# Design review: a helical minibinder against L-threonylcarbamoyladenylate synthase

The target is L-threonylcarbamoyladenylate synthase from Mycoplasmoides, possibly a single domain of it.

Target sequence: MQVYEPNEIDEIVYELKSGRAILIETDTQIGIVSIDPKLIYFLKKRPKHKKLIRFISDPYQVKTKNKLFYQLANHFWPGQITLIVNKIAYRIPNHPILLQILKQVNFLYSSSANISSMKPLENTLEAFSIKHFVRNEIDLVIVNGKSNSSIPSTIFNVDSGKIIRKGNMYNELVNFLKENGIKYDENLQKTI

Starting binder, the first incumbent: MTREEEIQALLRLASSMYMAASGADPSAANNPKVREFLKLSPGEQKAERRRIQRRIMELTLAD

Here is the predicted structure of the unmutated complex.
Amino acid sequence: MQVYEPNEIDEIVYELKSGRAILIETDTQIGIVSIDPKLIYFLKKRPKHKKLIRFISDPYQVKTKNKLFYQLANHFWPGQITLIVNKIAYRIPNHPILLQILKQVNFLYSSSANISSMKPLENTLEAFSIKHFVRNEIDLVIVNGKSNSSIPSTIFNVDSGKIIRKGNMYNELVNFLKENGIKYDENLQKTI
Amino acid sequence: MTREEEIQALLRLASSMYMAASGADPSAANNPKVREFLKLSPGEQKAERRRIQRRIMELTLAD
């Protein structure tokens, strides 16, 4: 498994464009990112019905007429709120390395780096202790980094008004919705 | 030391080497092994990191 430093942006982008996933620090949990979503499902052993989050760099990459989406995006992004619109989950991460990478690619599919039902990683070098990652090392590269939170993003579905997951910035989201008279449903849902 | 204990010790060492060298946690250099690592040349540091990573992978794949 090749290991890069966070400032090696061009090398990281080359690996992404060469069809590899990147295990990398985010503003929340350590993530796996890729241009190819099939690679993330394989490396994580993720159920096919569970959707991925698209990391983007600009709210206008989302093609929607939903004004509430842009209101929320302009207030919370870059940040730890994931917005679902038209059944697709998006986030602009508040992480300078990811933002630099995202300027050189259109968007990245993303998920937390832990294999399903396992604990979140503390640092990216833990990949060397995970048999599935080691056995599939041709598909994966590592960027040195650490977890910044064990708690994931809060997920809000803009179309349904449902809070799908309580995570980072949950209280701030609820306060913003209340202050702006936006209806929402706090019933807990499984992650996407 | 068990295999799992050795893996975790090597992971902590590798993480501390990264954290000290990057400046993300300067207190990681309080570990004598990290302090000696930081005295190495850039080429020797790269070789030592690769040695530790390979050892972790060997232990991880062992039955």

Nothing here was tested at the bench: the structures are computed, and every effect on binding is a model's prediction.

## Trial 1: p.Thr60Gln

This variant makes one substitution in helix 4 of the binder, p.Thr60Gln. It ranks far worse than the incumbent, which stays in place. In the incumbent, the side chain of Thr60 hydrogen-bonds to the backbone of the target's Phe128 and rests against the target's Ser129, Ile130 and Lys131. With Gln60 the model no longer places the binder with confidence, so no replacement contacts can be read. Threonine combines a hydroxyl and a methyl group in a small side chain; glutamine keeps the polarity but is longer and lacks that methyl, which may be why it does not substitute well.

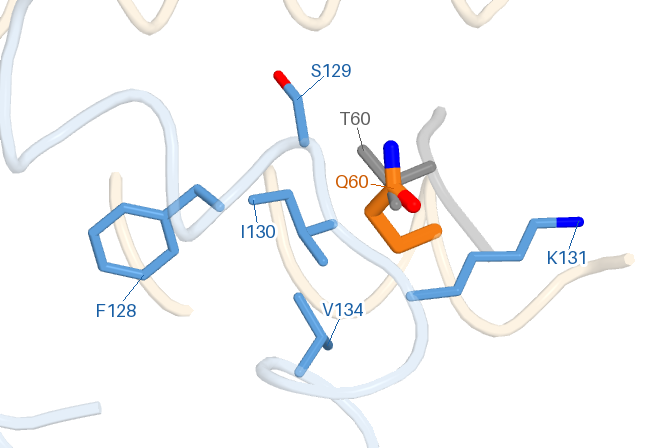
Close-up of p.Thr60Gln, with the old side chain in gray, the new one in orange and the target's Phe128, Ser129, Ile130, Lys131 and Val134 in blue. Each close-up shows one of several predicted models, with close polar atoms joined by dashes; the description keeps to bonds found in a majority of the models.

## Trial 2: p.Thr60Glu

The same binder position now receives an acid, p.Thr60Glu. Predicted binding is greatly reduced, and the incumbent is kept. Thr60 again gives up its hydrogen bond to the backbone of the target's Phe128 and its contacts with Ser129, Ile130 and Lys131, and the model offers no reliable placement in exchange. A negative charge near the target's Lys131 might look attractive, but any such attraction evidently does not rescue the variant. As with glutamine, the likely problem is a longer side chain without threonine's compact mix of polar and nonpolar groups.

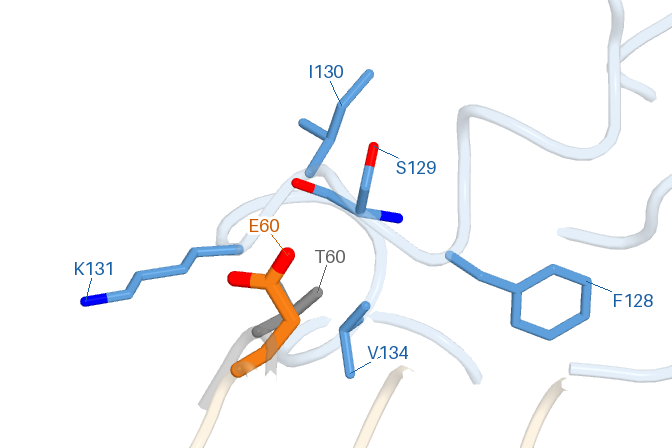
Close-up of p.Thr60Glu, the variant laid onto the earlier design's pose, with the target's Phe128, Ser129, Ile130, Lys131 and Val134.

## Trial 3: p.Ser16Asp

Here the substitution is in helix 1 of the binder, p.Ser16Asp. Predicted binding is essentially unchanged, and the incumbent is retained. Ser16 has no lasting contact with the target, and neither does Asp16. The one difference appears elsewhere: the binder's Asp63, near its C-terminus, now forms a salt bridge with the target's Lys131. That extra ion pair brings no visible gain in the ranking. The neutral result is what one would expect if position 16 lies outside the working interface.

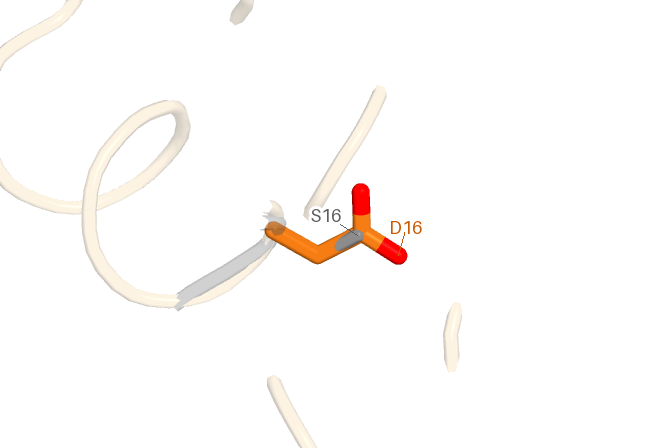
Close-up of p.Ser16Asp, where no target residue is close enough to be drawn.

## Trial 4: p.Ile7Met + p.Leu11Met + p.Gln53Glu + p.Met57Thr

Four substitutions arrive together, two in helix 1 and two in helix 4 of the binder. The variant ranks worse than the incumbent, which is not replaced. Some contacts grow: Met7 settles against the target's Ser129, which Ile7 only grazed; Met11 keeps Glu126 and adds Ser129; Glu53 keeps Phe128 and adds Leu125. Position 57 goes the other way. Met57 lies firmly against the target's Phe128 and Val134, whereas Thr57 has only marginal contact with both. Losing that larger nonpolar side chain may outweigh the gains, but the four changes are not separated, so none can be blamed alone.

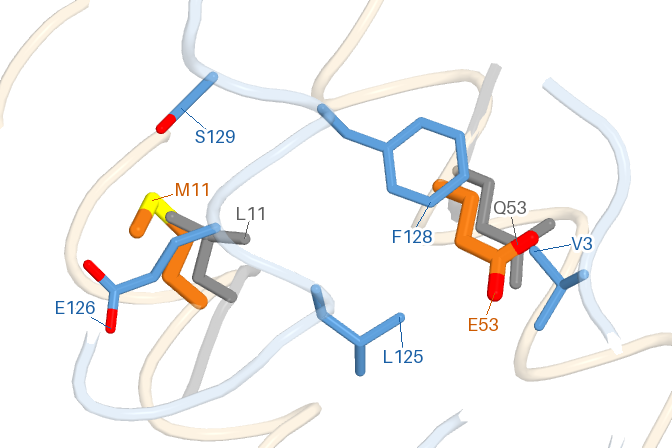
Close-up of p.Gln53Glu and p.Leu11Met, with the target's Val3, Leu125, Glu126, Phe128 and Ser129.

## Trial 5: p.Leu11Lys + p.Met19Arg + p.Met57Leu + p.Leu61Val

This variant changes Leu11 and Met19 in helix 1 of the binder, and Met57 and Leu61 in helix 4. It is a far poorer predicted binder, and the incumbent stands. Before the change, Leu11 touches the target's Glu126, Met57 covers Phe128 and Val134, and Leu61 also meets Val134; Met19 has no steady partner. Afterwards, none of the new side chains has a trustworthy position. Lysine at 11 could in principle attract the target's Glu126, but it also puts a charge where a nonpolar side chain sat. That is a plausible contributor, not a proven one, because the other three substitutions came with it.

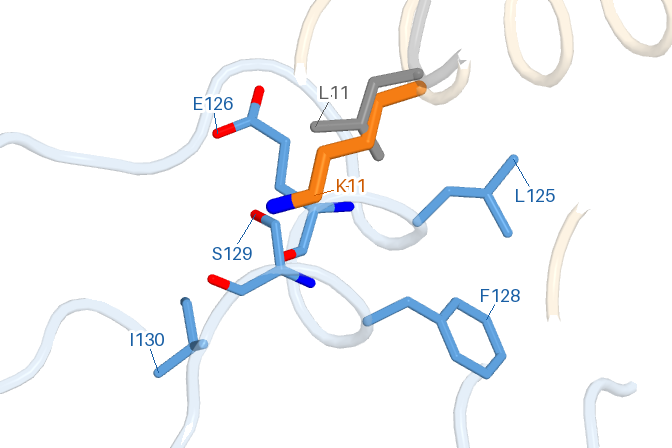
Close-up of p.Leu11Lys, the variant laid onto the earlier design's pose, with the target's Leu125, Glu126, Phe128, Ser129 and Ile130.

## Trial 6: p.Ser27Glu

A single acid enters helix 2 of the binder through p.Ser27Glu. The variant ranks about level with the incumbent, which is kept. Ser27 makes no steady contact with the target, and Glu27 makes none either. With no partner gained or lost, there is little reason to expect a shift, and the prediction shows none.

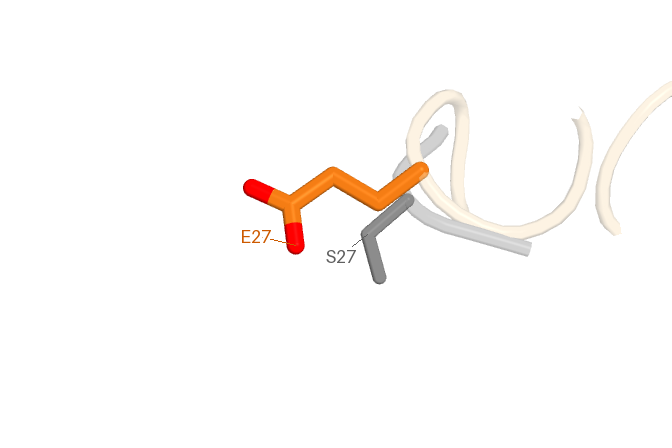
Close-up of p.Ser27Glu, where no target residue is close enough to be drawn.

## Trial 7: p.Leu11Ser

Helix 1 of the binder is altered at one position, p.Leu11Ser. The substitution is predicted to diminish binding severely, and the incumbent remains. Leu11 rests against the target's Glu126, probably using the nonpolar part of that side chain. Once serine takes its place, the model has no dependable pose for the complex. Because this is the only change, the loss belongs to position 11 itself. Serine is both smaller and more polar than leucine, so it likely fails to supply the nonpolar surface that this spot relies on.

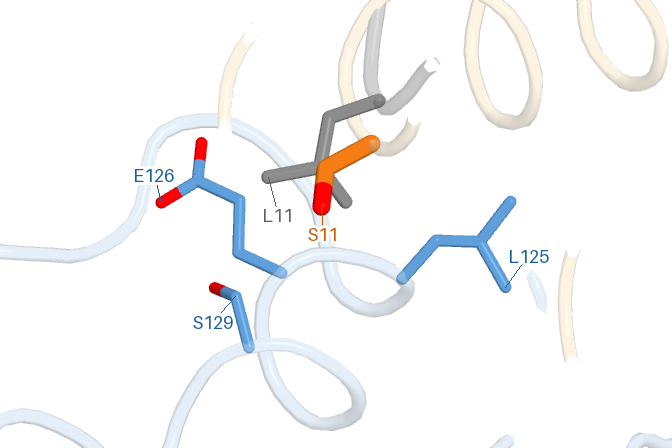
Close-up of p.Leu11Ser, with the target's Leu125, Glu126 and Ser129.

## Trial 8: p.Tyr18Gln

Another helix 1 residue of the binder is replaced, p.Tyr18Gln. Predicted affinity is about the same, so the incumbent is not displaced. Tyr18 lies against the target's Asn144, and Gln18 keeps that contact. Glutamine gives up the aromatic ring but remains long and polar, which may be enough beside a polar asparagine. In this background, the ring does not appear to be essential.

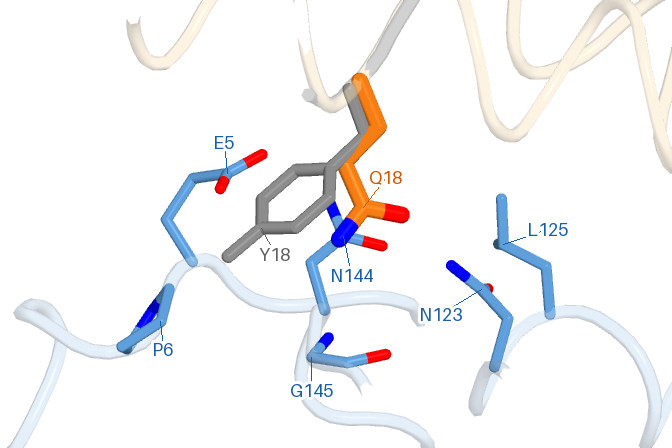
Close-up of p.Tyr18Gln, with the target's Glu5, Pro6, Asn123, Leu125, Asn144 and Gly145.

## Trial 9: p.Met17Gln + p.Arg49Trp + p.Gln53Leu + p.Arg54Gln

The next variant combines one substitution in helix 1 of the binder with three in helix 4. Overall, predicted binding is unchanged, and the incumbent carries on. Arg49 loses its salt bridge with the target's Glu5; in its place, Trp49 spreads over Val3, Leu125 and Asn144. Leu53 touches Phe128 just as Gln53 did. Positions 17 and 54 have no steady target contact before or after. The binder's Tyr18 also picks up a hydrogen bond to Glu5. A lost ion pair and new nonpolar contact may roughly cancel, though the combination hides what each substitution does.

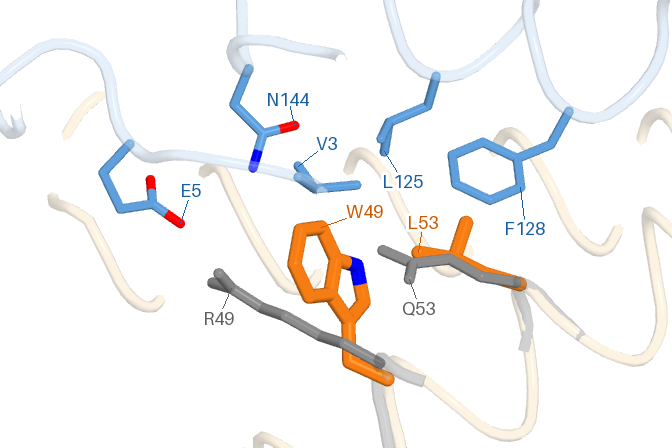
Close-up of p.Gln53Leu and p.Arg49Trp, with the target's Val3, Glu5, Leu125, Phe128 and Asn144.

## Trial 10: p.Thr60Leu

Position 60 in helix 4 of the binder is revisited with a nonpolar side chain, p.Thr60Leu. The variant ranks far worse, leaving the incumbent as it was. Leucine cannot make the side-chain hydrogen bond that Thr60 gives to the backbone of the target's Phe128, and it is bulkier beside Ser129, Ile130 and Lys131. The model finds no secure pose for it. Glutamine and glutamate showed that polarity alone does not suffice here; leucine suggests that nonpolar character alone does not either.

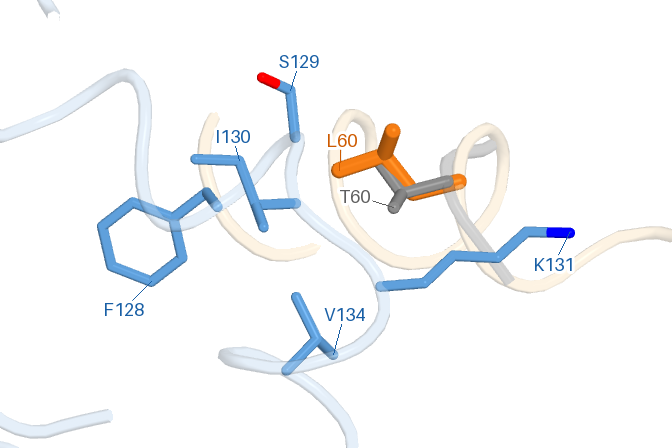
Close-up of p.Thr60Leu, the variant laid onto the earlier design's pose, with the target's Phe128, Ser129, Ile130, Lys131 and Val134.

## Trial 11: p.Leu11Val

A smaller nonpolar residue is tried in helix 1 of the binder, p.Leu11Val. Predicted binding holds steady, and the incumbent keeps its place. Val11 still rests against the target's Glu126, as Leu11 does, while the neighboring Ile7 of the binder now makes firmer contact with Ser129. Set beside the serine variant, this suggests that position 11 needs nonpolar character more than leucine's exact size.

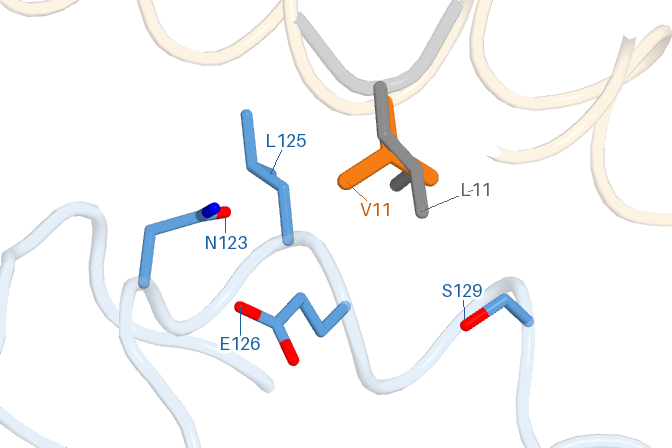
Close-up of p.Leu11Val, with the target's Asn123, Leu125, Glu126 and Ser129.

## Trial 12: p.Leu11Met + p.Gln53Leu + p.Met57Gln + p.Leu61Lys

One helix 1 substitution and three in helix 4 of the binder are combined. The result ranks far worse than the incumbent, which stays. On contacts alone this is surprising. Met11 reaches the target's Leu125, Glu126 and Ser129; Leu53 touches Leu125 and Phe128; Gln57 keeps Phe128 and Val134 while hydrogen-bonding to Glu137 and to the backbone of Met1; Lys61 keeps Val134 and pairs with Glu137. The binder's Asp63 also engages Lys131. The contacts therefore do not explain the drop. One possibility is the cost of placing polar groups at 57 and 61, where nonpolar side chains had been, but the set does not isolate it.

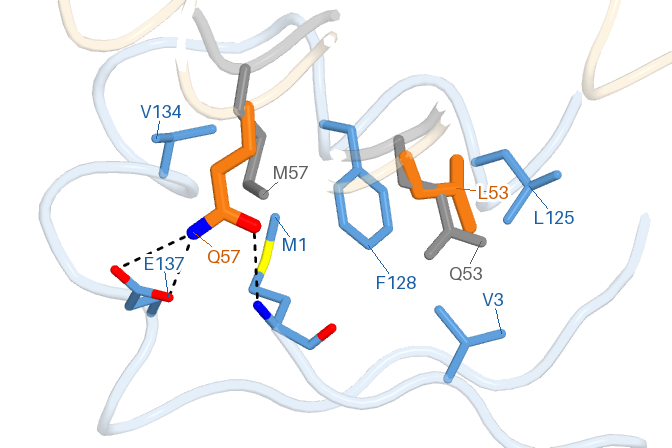
Close-up of p.Met57Gln and p.Gln53Leu, with the target's Met1, Val3, Leu125, Phe128, Val134 and Glu137.

## Trial 13: p.Gln53Val

Helix 4 of the binder takes a single substitution, p.Gln53Val. It makes no real difference to predicted affinity, and the incumbent is retained. Gln53 lies against the target's Phe128, and so does Val53. Valine is nonpolar, which suits an aromatic neighbor, but it is also shorter than glutamine; the two effects may offset each other.

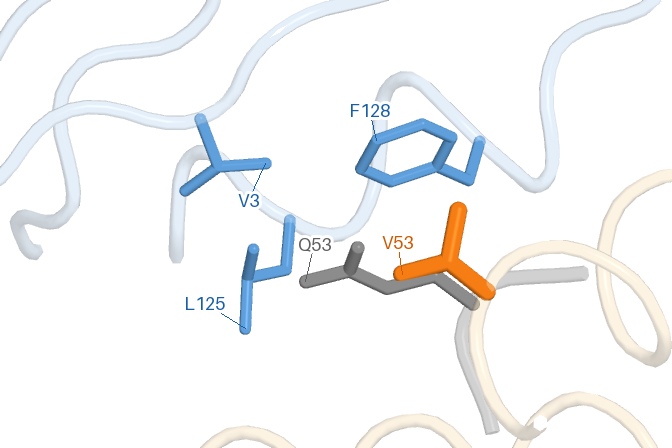
Close-up of p.Gln53Val, with the target's Val3, Leu125 and Phe128.

## Trial 14: p.Thr60Asn

Position 60 of the binder now receives a shorter polar side chain, p.Thr60Asn. Predicted binding is again strongly reduced, so the incumbent stands. The hydrogen bond from Thr60 to the backbone of the target's Phe128, and the contacts with Ser129, Ile130 and Lys131, have no confident counterpart in the variant. Asparagine is close to threonine in size and can hydrogen-bond, so neither length nor polarity fully accounts for the result. Its lack of a methyl group is one plausible difference.

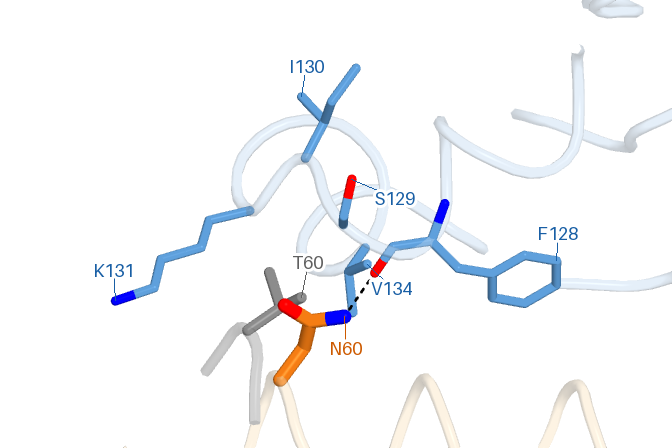
Close-up of p.Thr60Asn, with the target's Phe128, Ser129, Ile130, Lys131 and Val134.

## Trial 15: p.Arg49Lys

This substitution in helix 4 of the binder, p.Arg49Lys, preserves the positive charge. The variant and the incumbent rank about equally, and the incumbent remains. Arg49 forms a salt bridge with the target's Glu5; Lys49 makes no steady contact at all. Losing the ion pair without a visible penalty suggests that it contributes little to predicted binding, perhaps because it is exposed to water.

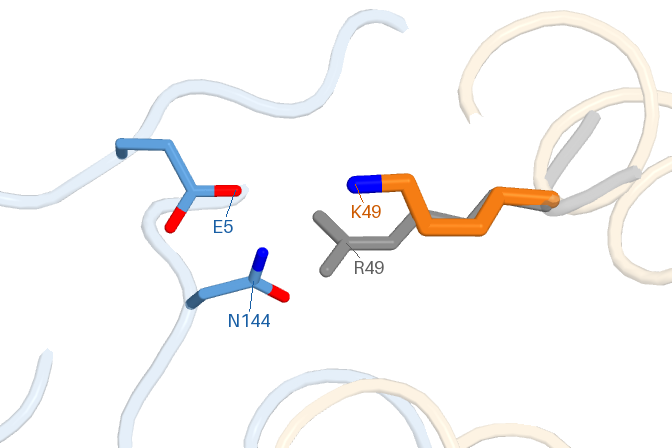
Close-up of p.Arg49Lys, with the target's Glu5 and Asn144.

## Trial 16: p.Gln53Leu

Position 53 in helix 4 of the binder is changed on its own to leucine, p.Gln53Leu. This variant ranks better and becomes the new incumbent, so Leu53 is carried forward. Leu53 meets the target's Phe128, as Gln53 did, and the binder's Tyr18 now also touches Val3. Leucine offers a nonpolar surface to the aromatic Phe128 and is larger than the valine that made no difference, which may explain the gain. The same substitution was neutral alongside changes at 17, 49 and 54, so its benefit seems to depend on what accompanies it.

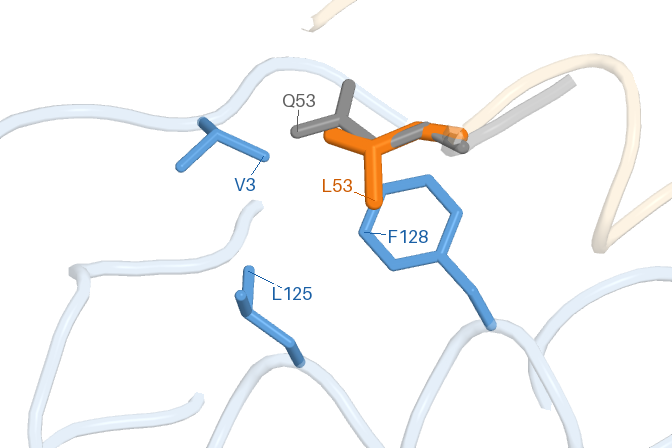
Close-up of p.Gln53Leu, with the target's Val3, Leu125 and Phe128.

## Trial 17: p.Ala29Glu + p.Leu53His + p.Met57Glu + p.Thr60His

Starting from the Leu53 incumbent, this variant changes one residue in helix 2 of the binder and three in helix 4. It is predicted to bind far less well, and the incumbent is kept. Leu53 had touched the target's Phe128, Met57 had covered Phe128 and Val134, and Thr60 had held its hydrogen bond to the backbone of Phe128; Ala29 had no steady contact. None of the replacements is confidently placed. Three interface positions become more polar or charged at once, a likely source of trouble, though their shares cannot be divided.

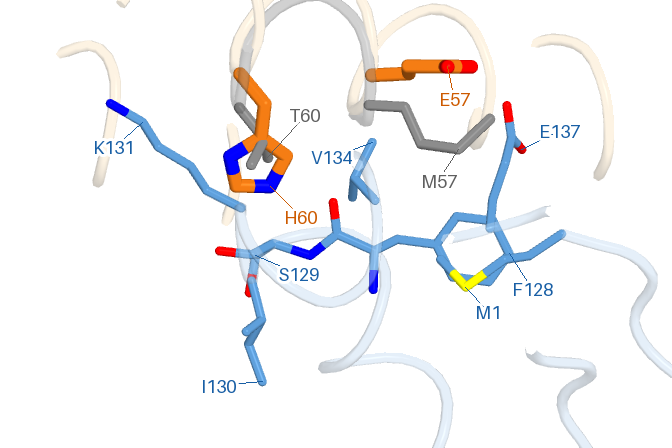
Close-up of p.Thr60His and p.Met57Glu, the variant laid onto the earlier design's pose, with the target's Met1, Phe128, Ser129, Ile130, Lys131, Val134 and Glu137.

## Trial 18: p.Met19Ala + p.Ser27Glu + p.Lys33Leu + p.Leu53Phe

Also built on the Leu53 incumbent, this variant makes one substitution in each of the binder's four helices. It is a better predicted binder and becomes the incumbent, with all four changes carried forward. Phe53 keeps the target's Phe128 and adds Val3 and Leu125, while the binder's Ile56 loses its contact with Ser129. Positions 19, 27 and 33 have no steady target contact before or after. A larger aromatic side chain among nonpolar neighbors is a reasonable explanation, but the contribution of the other three substitutions is not isolated.

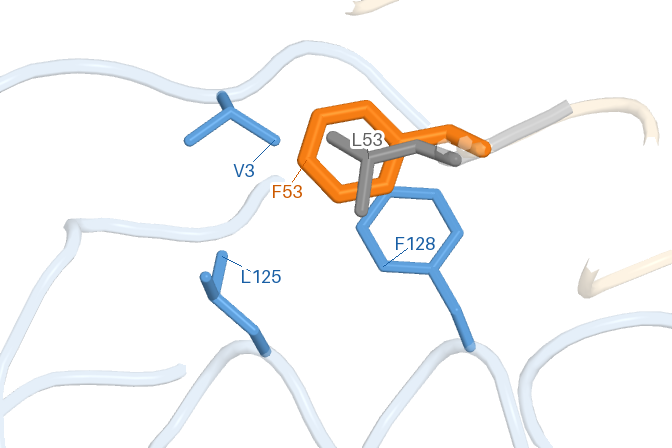
Close-up of p.Leu53Phe, with the target's Val3, Leu125 and Phe128.

## The overall best design

The variant from Trial 18 is the overall best. It differs from the starting binder by p.Met19Ala, p.Ser27Glu, p.Lys33Leu and p.Gln53Phe, and it ranks far better than that start.

Final binder: MTREEEIQALLRLASSMYAAASGADPEAANNPLVREFLKLSPGEQKAERRRIFRRIMELTLAD

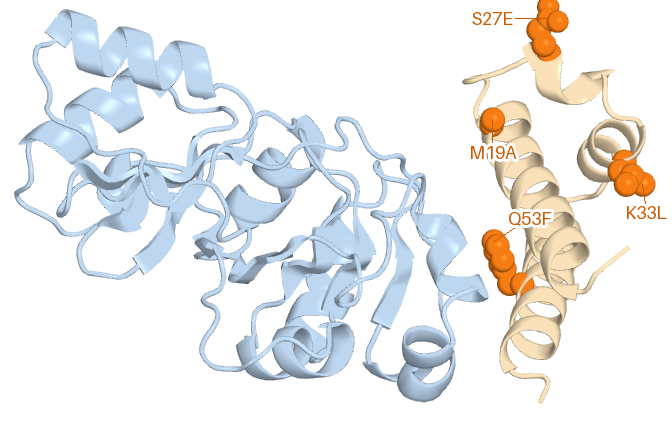
The whole final complex, with the target in pale blue, the binder in pale orange and the side chains that differ from the start shown as orange spheres.

## What this target wants from a binder

The predictions favor a mostly nonpolar face built from helices 1 and 4 of the binder, pinned by one exacting polar contact. That contact is Thr60, which hydrogen-bonds to the backbone of the target's Phe128 and sits against Ser129, Ile130 and Lys131. Glutamine, glutamate, leucine and asparagine each rank far worse there alone, and histidine appears only in a far worse combination. Keeping threonine is the best-supported lesson.

Position 53 favors a sizeable nonpolar side chain facing the target's Phe128. Glutamine and valine rank alike, leucine alone does better, and phenylalanine, which also reaches Val3 and Leu125, arrives in a further improvement shared with three other changes. Position 11 needs a nonpolar residue near the target's Leu125 and Glu126: valine matches leucine, while serine fails badly. Methionine there occurs only in losing combinations, so it remains unsettled.

Met57 and Leu61 cover the target's Phe128 and Val134 and are best left nonpolar, with some doubt, since they were changed only in groups. Ile56 adds contact with Phe128 but was never varied.

Polar contacts at the edge seem less decisive. Tyr18 reaches Val3, Glu5, Leu125 and Asn144 in the final model, yet glutamine was tolerated there in the original background. Arg49 can lose its salt bridge with the target's Glu5 at no visible cost, and the salt bridge between the binder's Asp63 and the target's Lys131 also appears in variants that gain nothing. The predictions therefore favor filling the nonpolar surface around Phe128 and protecting Thr60 before adding charged pairs at the rim.